The target was a DUF1877 family protein from Streptomyces.

Target sequence: MGQDIQFVRVTAAELERAEQEPDWADELVVERSAEGEEDDDLVGFLGRDWAGLQYLFDAAEVPVMILDGGSTIDEQGIYTGWDVESVEHVAGVLRNAAWEDLAGHYDPDQMLEEDVYPGHGYWGRNGNGLGYLEGAFVTLRHFFTAAAAAGSAAIREFNF

Starting binder sequence: NNILKIRAKFLRKKIKRVGKKPSLAKWLPQYIKYYLEIRKAAERAGDEEALAEAQKTKDEAEKVIKKYGEKELLKKLQQ

Predicted complex (target, then binder):
């Protein structure tokens, strides 16, 4: 438990409505997350690994902003919307990113020094931090690739 | 914890990385936009803790912007 991020696939019409009706966005995300249990293209769950993945993206100059990217749906940014064009762009960026290049930037001492969430005990030689980050990258790339192929938008949920 | 504080702190860490690696300076305009959005949301919510955290992010952004001599970005940050 902690600070988790997931992305859910939505239609352009659903995104438009969610942007106008933030309370409905919550209902949509709950329902789509449940549907994602049977269709893994609908949900990209990063769990707590979003910050470490962002560390690798920043170090490798990959222009994907997991937490603050997209457009704010609710005022605090629990939900952000990623329109069809944004989904296509991110899918292209992630398609061109090589995991091996990202992995080369893994630096648990520096990540701990910079207080990269979840912090102590998660990054380092005794943890499987790099393996978790590989899983998160593969999940994110798959989600955006499938969403782009479907001509879809996305909503990012921050859960804490 | 609330998400506005988390977003502000996370953004500050990214700005610190820009200060360490000049090639990332190209992202400063977007990071300033994120800061302004966080500040506005915290102001509307009356969230004093988030505003304090956002101020720390602004201070870091100002430091990095001045280090790189980005006068126009400083004006954007201070609006």
């Amino acid at each position: 438990m902690g600070q988790d991020i997931q992305f859910v696939r939505v239609t352009a019409a659903e995104l438009e409505r969610a942007e106008q009706e933030p309370d409905w966005a919550d209902e949509l995300v709950v329902e789509r997350s449940a549907e994602g249990e049977e269709d893994d293209d609908l949900v990209g769950f990063l769990g707590r690994d979003w910050a470490g993945l962002q560390y690798l993206f920043d170090a490798a100059e990959v222009p994907v902003m997991i937490l603050d990217g997209g457009s704010t749906i609710d005022e605090q940014g629990i939900y952000t919307g990623w329109d069809v064009e944004s989904v296509e762009h991110v899918a292209g960026v992630l398609r061109n990113a090589a995991w091996e290049d990202l992995a080369g930037h893994y630096d648990p001492d520096q990540m701990l020094e910079e207080d990269v969430y979840p912090g102590h005990g998660y990054w380092g030689r005794n943890g499987n931090g790099l393996g978790y980050l590989e899983g998160a990258f593969v999940t994110l790339r798959h989600f955006f690739t499938a969403a782009a192929a479907a001509g879809s938008a996305a909503i990012r949920e921050f859960n804490f | 914890n609330n998400i506005l504080k988390i977003r502000a702190k996370f953004l500050r860490k990214k700005i610190k990385r820009v200060g360490k690696k000049p090639s990332l300076a190209k992202w400063l305009p977007q990071y300033i936009k994120y800061y302004l959005e966080i500040r506005k949301a915290a102001e509307r919510a009356g969230d004093e803790e988030a505003l304090a955290e956002a101020q720390k992010t602004k201070d870091e952004a100002e430091k990095v912007i001045k280090k790189y001599g980005e006068k126009e970005l400083l004006k954007k940050l201070q609006q």

All structures and binding effects described here, however plausible, were computed rather than measured.

## Variant 1: L4Q

L4, in the binder's first helix, rested against target Q76. Its mutation to glutamine was strongly disfavored by the calculation. Q4 made no stable target contact, and binder I3, I6 and R7 each lost some packing, although I3 gained contact with target G77. The leucine probably helped seat this end of the helix.

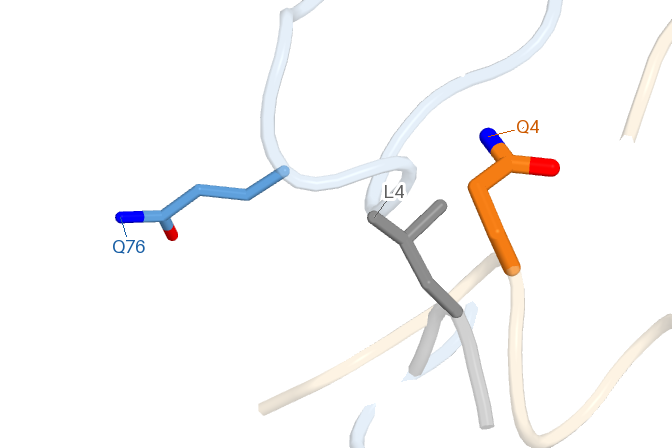
L4Q beside target Q76, with the old side chain in gray, the new one in orange and the target in blue. Throughout, dashed lines are the polar contacts of just the one model drawn; the description keeps to bonds found in a majority of the models.

## Variant 2: R17K

R17, further along helix 1, lay against target Y55 and formed salt bridges with target D58 and E114. The calculation heavily disfavored lysine here. K17 retained only the bridge to E114, and nearby binder K20 and K21 also lost polar contacts. Positive charge alone seemed insufficient, perhaps because lysine lacks the broad guanidinium group that let arginine span the acidic residues.

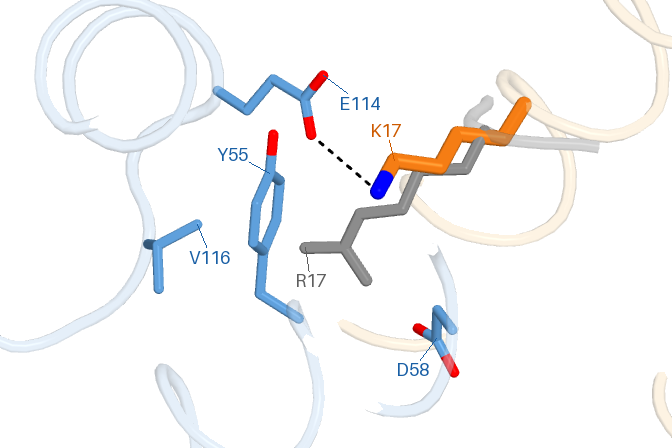
R17K with target Y55, D58, E114 and V116.

## Variant 3: K13Y

K13 in helix 1 engaged target D115 through packing, a salt bridge and a hydrogen bond to its backbone. A tyrosine in its place was disfavored. Y13 leaned on target E114 and gave up D115, while binder K20, K21 and W27 lost contacts elsewhere. Aromatic packing was apparently a poor substitute for lysine's polar fit to this acidic patch.

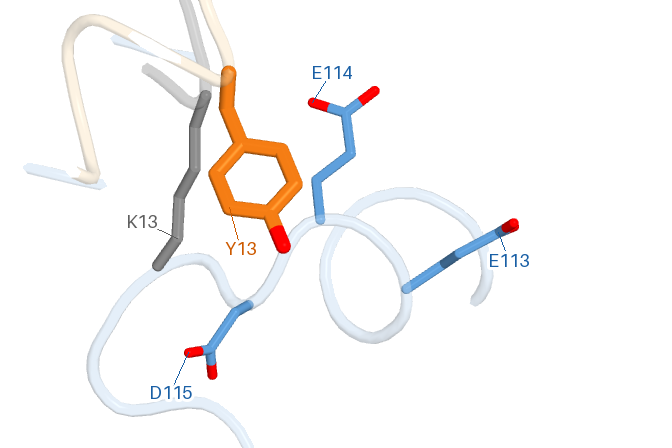
K13Y with target E113, E114 and D115.

## Variant 4: W27F

W27, in the binder's second helix, covered target D58, E61, V62, P63 and M65. Mutation to phenylalanine was favored by the calculation, and this variant replaced the starting design as the current lead. F27 kept E61, P63 and M65, and neighboring binder K26 gained packing against E61. The smaller ring may have fitted this target loop more comfortably despite touching less of it.

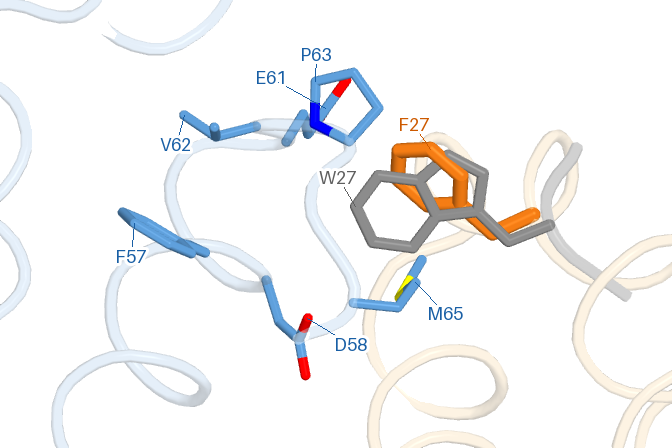
W27F with target D58, E61, V62, P63 and M65.

## Variant 5: A45L

A45 in helix 2 had no persistent contact with the target. The calculation favored leucine at this position, so A45L joined W27F in the current lead. The longer side chain reached target E75, although the distant salt bridge between binder K20 and target E114 was lost. The gain probably came from extending the packed surface beside binder A41 and R44.

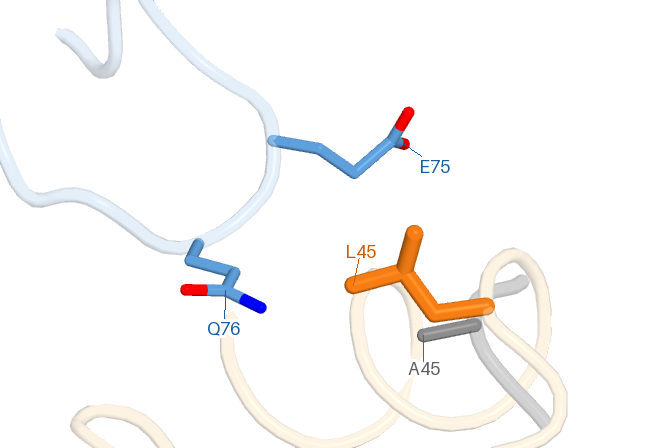
A45L with target E75 and Q76.

## Variant 6: I6L

I6 in helix 1 sat against target Q3 and F158. Its isomer leucine was disfavored relative to the current lead. L6 kept F158 but exchanged Q3 for target F160, and binder F10 lost contact with target A51 and Q54. Moving the side chain's branch point may have disturbed the seating of F10, a helical turn away.

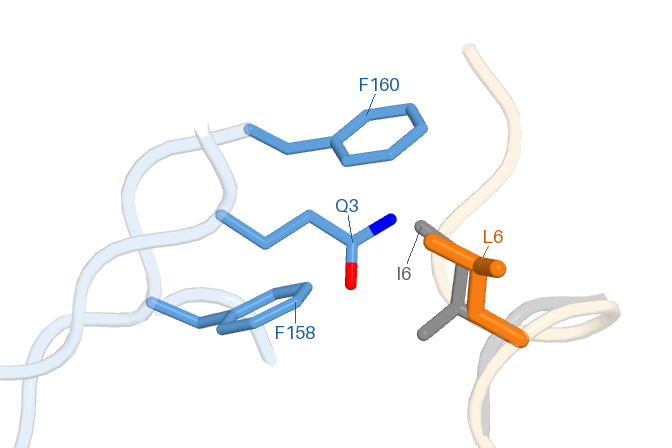
I6L with target Q3, F158 and F160.

## Variant 7: K13R

K13R preserved the positive charge of the helix 1 lysine that held both the side chain and backbone of target D115. The mutation was strongly disfavored. R13 retained the packing and salt bridge and also touched target E114, but its hydrogen bond moved from the backbone of D115 to that of E114. Lysine's exact geometry may have mattered, though the contacts did not explain so large a penalty.

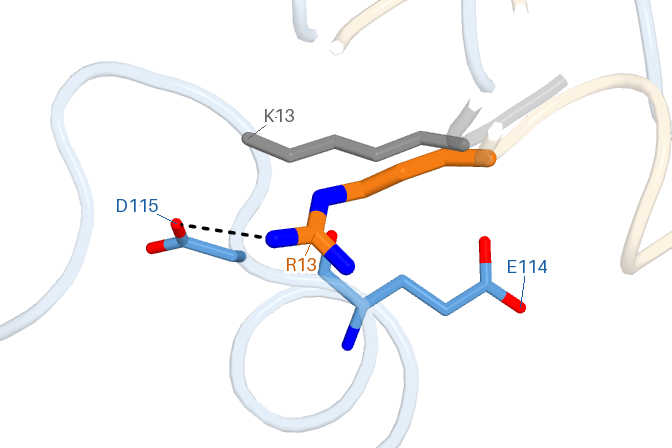
K13R with target E114 and D115.

## Variant 8: K14V

K14 in helix 1 formed a salt bridge with target D58. The calculation was essentially indifferent to valine here, and the mutation was not kept. V14 contacted target M65 instead, while binder R17 gained packing against D58 and binder K20 recovered its bridge to target E114. The charge at position 14 appeared dispensable, or its loss was offset by these contacts.

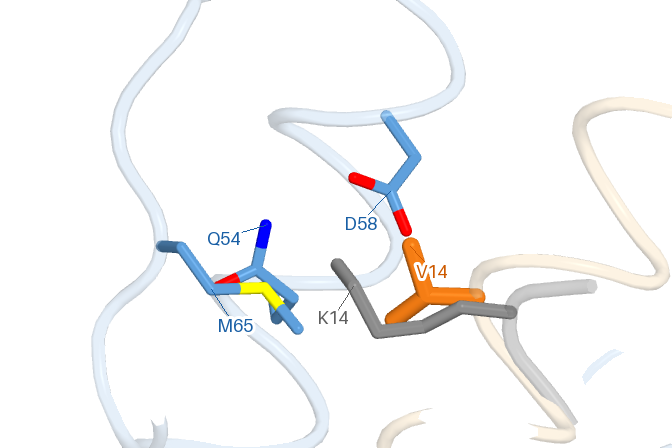
K14V with target Q54, D58 and M65.

## Variant 9: F10L

F10 in helix 1 was nestled among target W50, A51, Q54 and L67. Replacing it with leucine was disfavored by a wide margin. L10 reached only W50. Binder R7 also lost its hydrogen bond to the backbone of target Q76, and binder K13 its packing and salt bridge with target D115. The large, flat ring probably filled this site in a way that also positioned its polar neighbors.

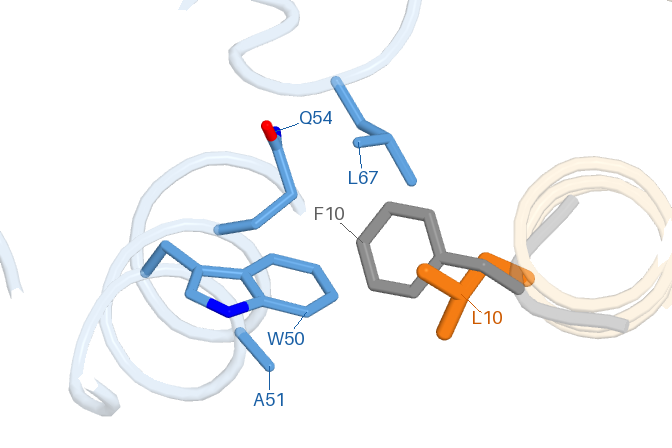
F10L with target W50, A51, Q54 and L67.

## Variant 10: S23D

S23, near the start of helix 2, was hydrogen bonded to target E61. Mutation to aspartate was sharply disfavored by the calculation. D23 placed a negative charge close to E61, and binder K21 lost both its salt bridge to that residue and its hydrogen bond to the backbone of target A59. Repulsion between the carboxylates was the likely cause.

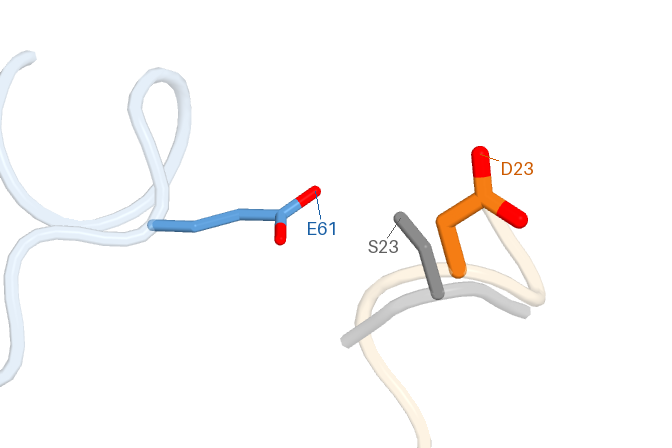
S23D with target E61.

## Variant 11: K14Q

K14Q put a neutral amide in place of the helix 1 lysine paired with target D58. This variant was favored and became the current lead, carrying W27F and A45L with it. Q14 formed a hydrogen bond to D58, and the bridge from binder K20 to target E114 returned. Glutamine may have eased the crowding of positive charges near binder K13 and R17 while keeping a polar link that valine could not provide.

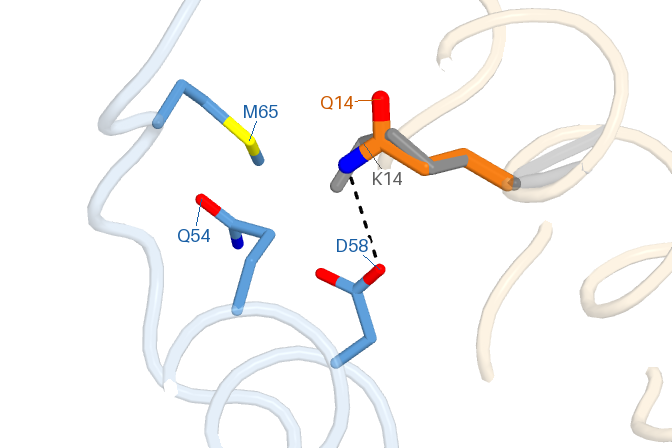
K14Q with target Q54, D58 and M65.

## Variant 12: L24E

L24 in helix 2 lay against target E61. The calculation strongly disfavored glutamate in its place. E24 only grazed E61, binder K26 and F27 lost their packing against it, and the bridge from binder K20 to target E114 disappeared. As with S23D, an acid beside E61 probably repelled this part of the target.

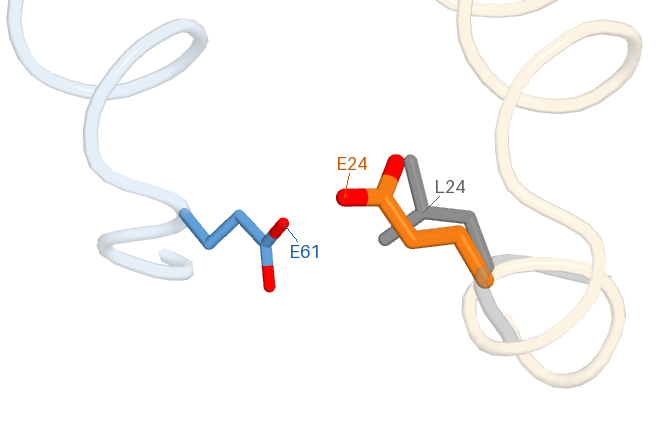
L24E with target E61, shown with the old binder superimposed on the new pose.

## Variant 13: Y34W

Y34, midway along helix 2, contacted target M65 and D68. Enlarging it to tryptophan was disfavored. W34 kept both partners and added a hydrogen bond to the backbone of D68, so the contacts offered no clear reason for the result. The bulkier ring may simply have been harder to accommodate.

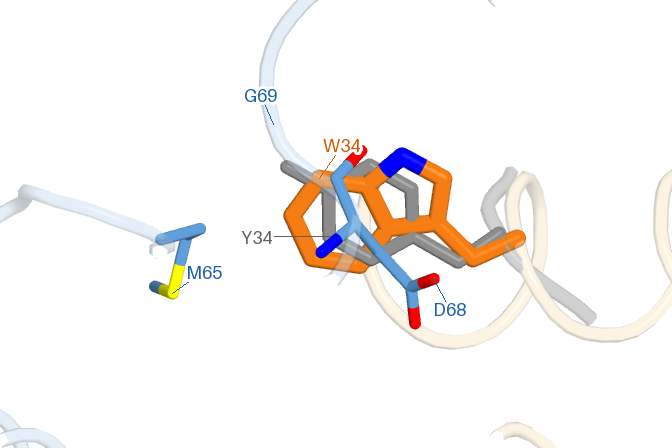
Y34W with target M65, D68 and G69.

## Variant 14: R7N

R7 in helix 1 lay along target L67, formed a salt bridge with target D68 and donated a hydrogen bond to the backbone of target Q76. Asparagine at this position was heavily disfavored by the calculation. The variant could not be placed reliably on the target, leaving its contacts unknown. A short, neutral side chain presumably lacked the reach and charge to link these sites.

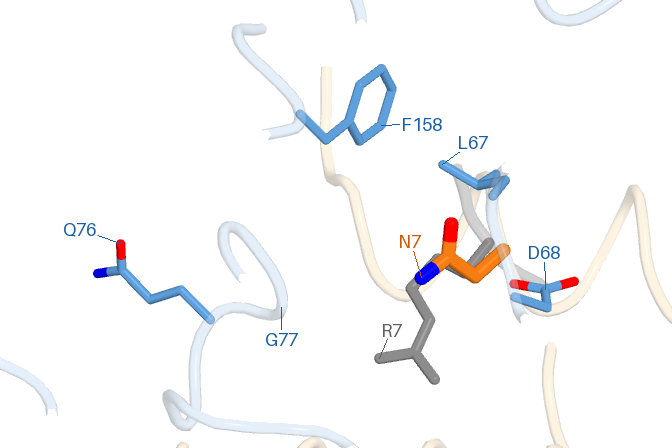
R7N with target L67, D68, Q76, G77 and F158.

## Variant 15: K20L

K20, at the end of helix 1, formed a salt bridge with target E114 in the current lead. Leucine was neither favored nor disfavored to any clear degree, and lysine was retained. L20 made only glancing contact with target Q110 and E114. The bridge, which had come and gone in earlier variants, seemed to contribute little to predicted binding.

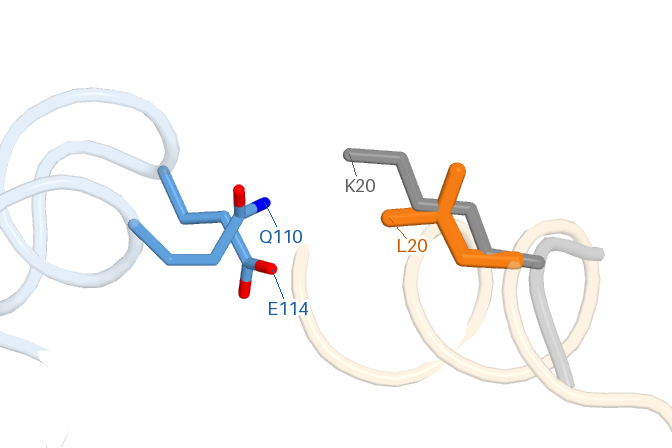
K20L with target Q110 and E114.

## Variant 16: Y34K

Y34K replaced the helix 2 ring resting on target M65 and D68 with a flexible, positive side chain. The calculation showed no real preference, so the current lead stood. K34 kept both contacts and formed hydrogen bonds to the target backbone at D68 and G70. Among other shifts, binder Q30 gained contact with M65 while F27 lost it. These changes may have balanced out, and an aromatic ring appeared unnecessary here.

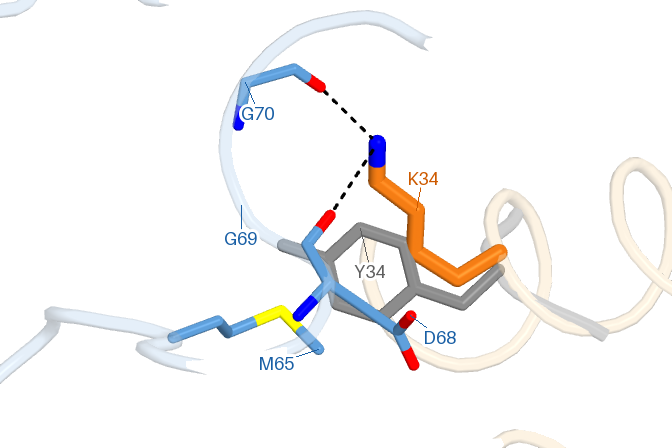
Y34K with target M65, D68, G69 and G70.

## Variant 17: R44V

R44 in helix 2 met target E75 through both packing and a salt bridge. Mutation to valine left the computed outcome about the same and was not carried forward. V44 still touched E75 without the charge pairing. That bridge probably added little, as is common for ion pairs exposed to water.

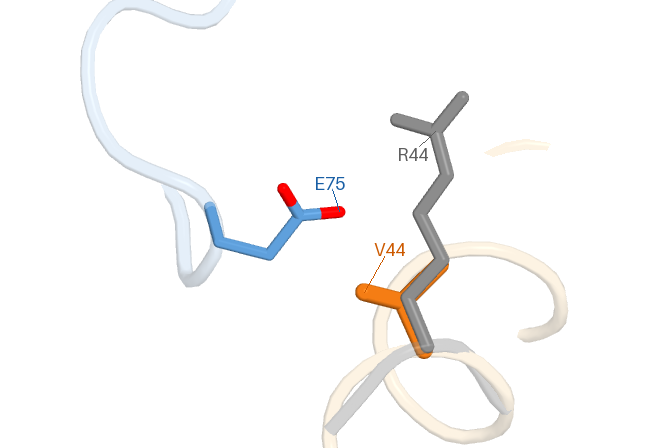
R44V with target E75.

## Variant 18: Y34E

Y34E introduced glutamate where the helix 2 tyrosine touched target M65 and D68. The calculation strongly disfavored this variant. No dependable binding arrangement emerged, so new contacts could not be assigned. Since lysine had been tolerated here, repulsion from D68 was a more likely explanation than loss of the ring.

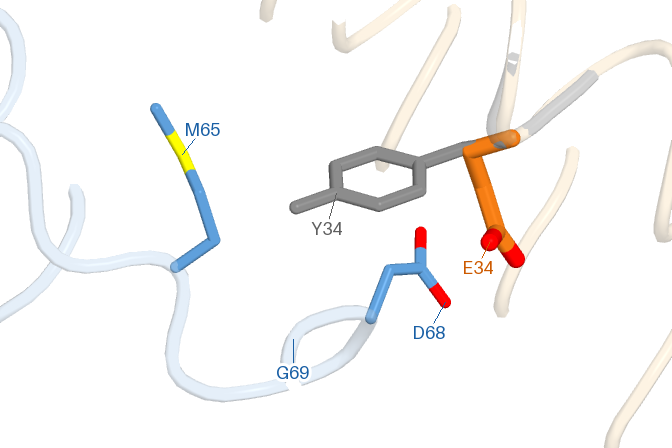
Y34E with target M65, D68 and G69, shown with the variant superimposed on the earlier design's pose.

## Variant 19: R17F

R17F placed an aromatic ring at the helix 1 position where arginine engaged target Y55, D58 and E114. It was disfavored relative to the current lead. F17 lay against target D58 and A59 but lost Y55 and the salt bridges, and binder N1 lost contact with target F160. Nonpolar packing apparently could not make up for arginine's combination of reach and charge.

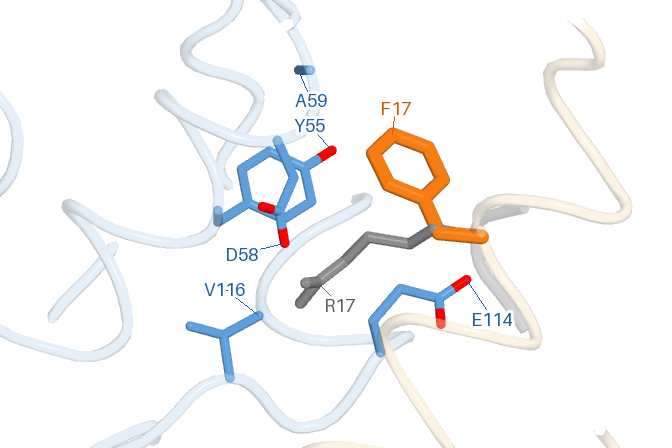
R17F with target Y55, D58, A59, E114 and V116.

## The final design and the target's preferences

The best design combined K14Q, W27F and A45L. The calculation strongly favored it over the starting binder, and its interface was predicted with confidence. In this model, binder L45 touched target Q76 as well as E75.

Final binder sequence: NNILKIRAKFLRKQIKRVGKKPSLAKFLPQYIKYYLEIRKAAERLGDEEALAEAQKTKDEAEKVIKKYGEKELLKKLQQ

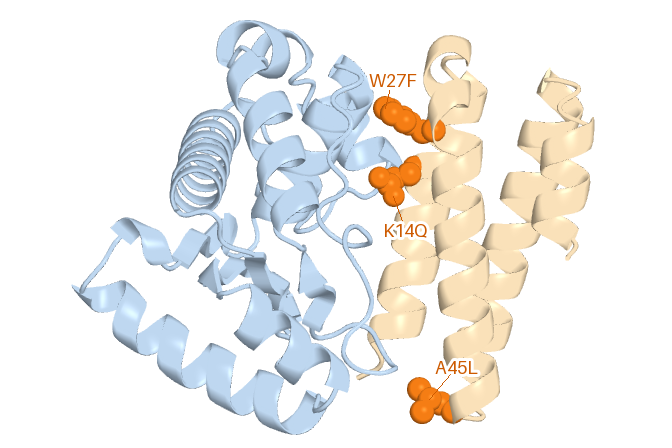
The final complex, with the target in pale blue, the binder in pale orange and the side chains changed by K14Q, W27F and A45L as orange spheres.

The predictions favored a first helix that combined closely fitted hydrophobic residues with particular basic ones. Binder L4 against target Q76, I6 against target Q3 and F158, and the ring of F10 among target W50, A51, Q54 and L67 were each preferred to the replacement tried. The acidic target surface was best met by arginine at binder position 7 for D68, lysine at 13 for D115, and arginine at 17 for D58 and E114. At position 14, a neutral hydrogen bond donor to target D58 was preferred to another positive charge.

On the second helix, the predictions favored phenylalanine over tryptophan at position 27, against the target loop from E61 to M65, and leucine over alanine at 45, within reach of target E75. Serine at 23 and leucine at 24 suited the surroundings of target E61. Position 34 accepted tyrosine or lysine better than tryptophan, and the salt bridges of binder K20 and R44 could each be given up with little computed effect.

The changes to avoid, according to the predictions, were acidic residues at binder positions 23, 24 and 34, close to target E61 or D68, and the smaller side chains tried at 7 and 10. Even exchanging lysine and arginine at 13 or 17 was strongly disfavored, suggesting that this target required the appropriate side chain shape as well as a complementary charge.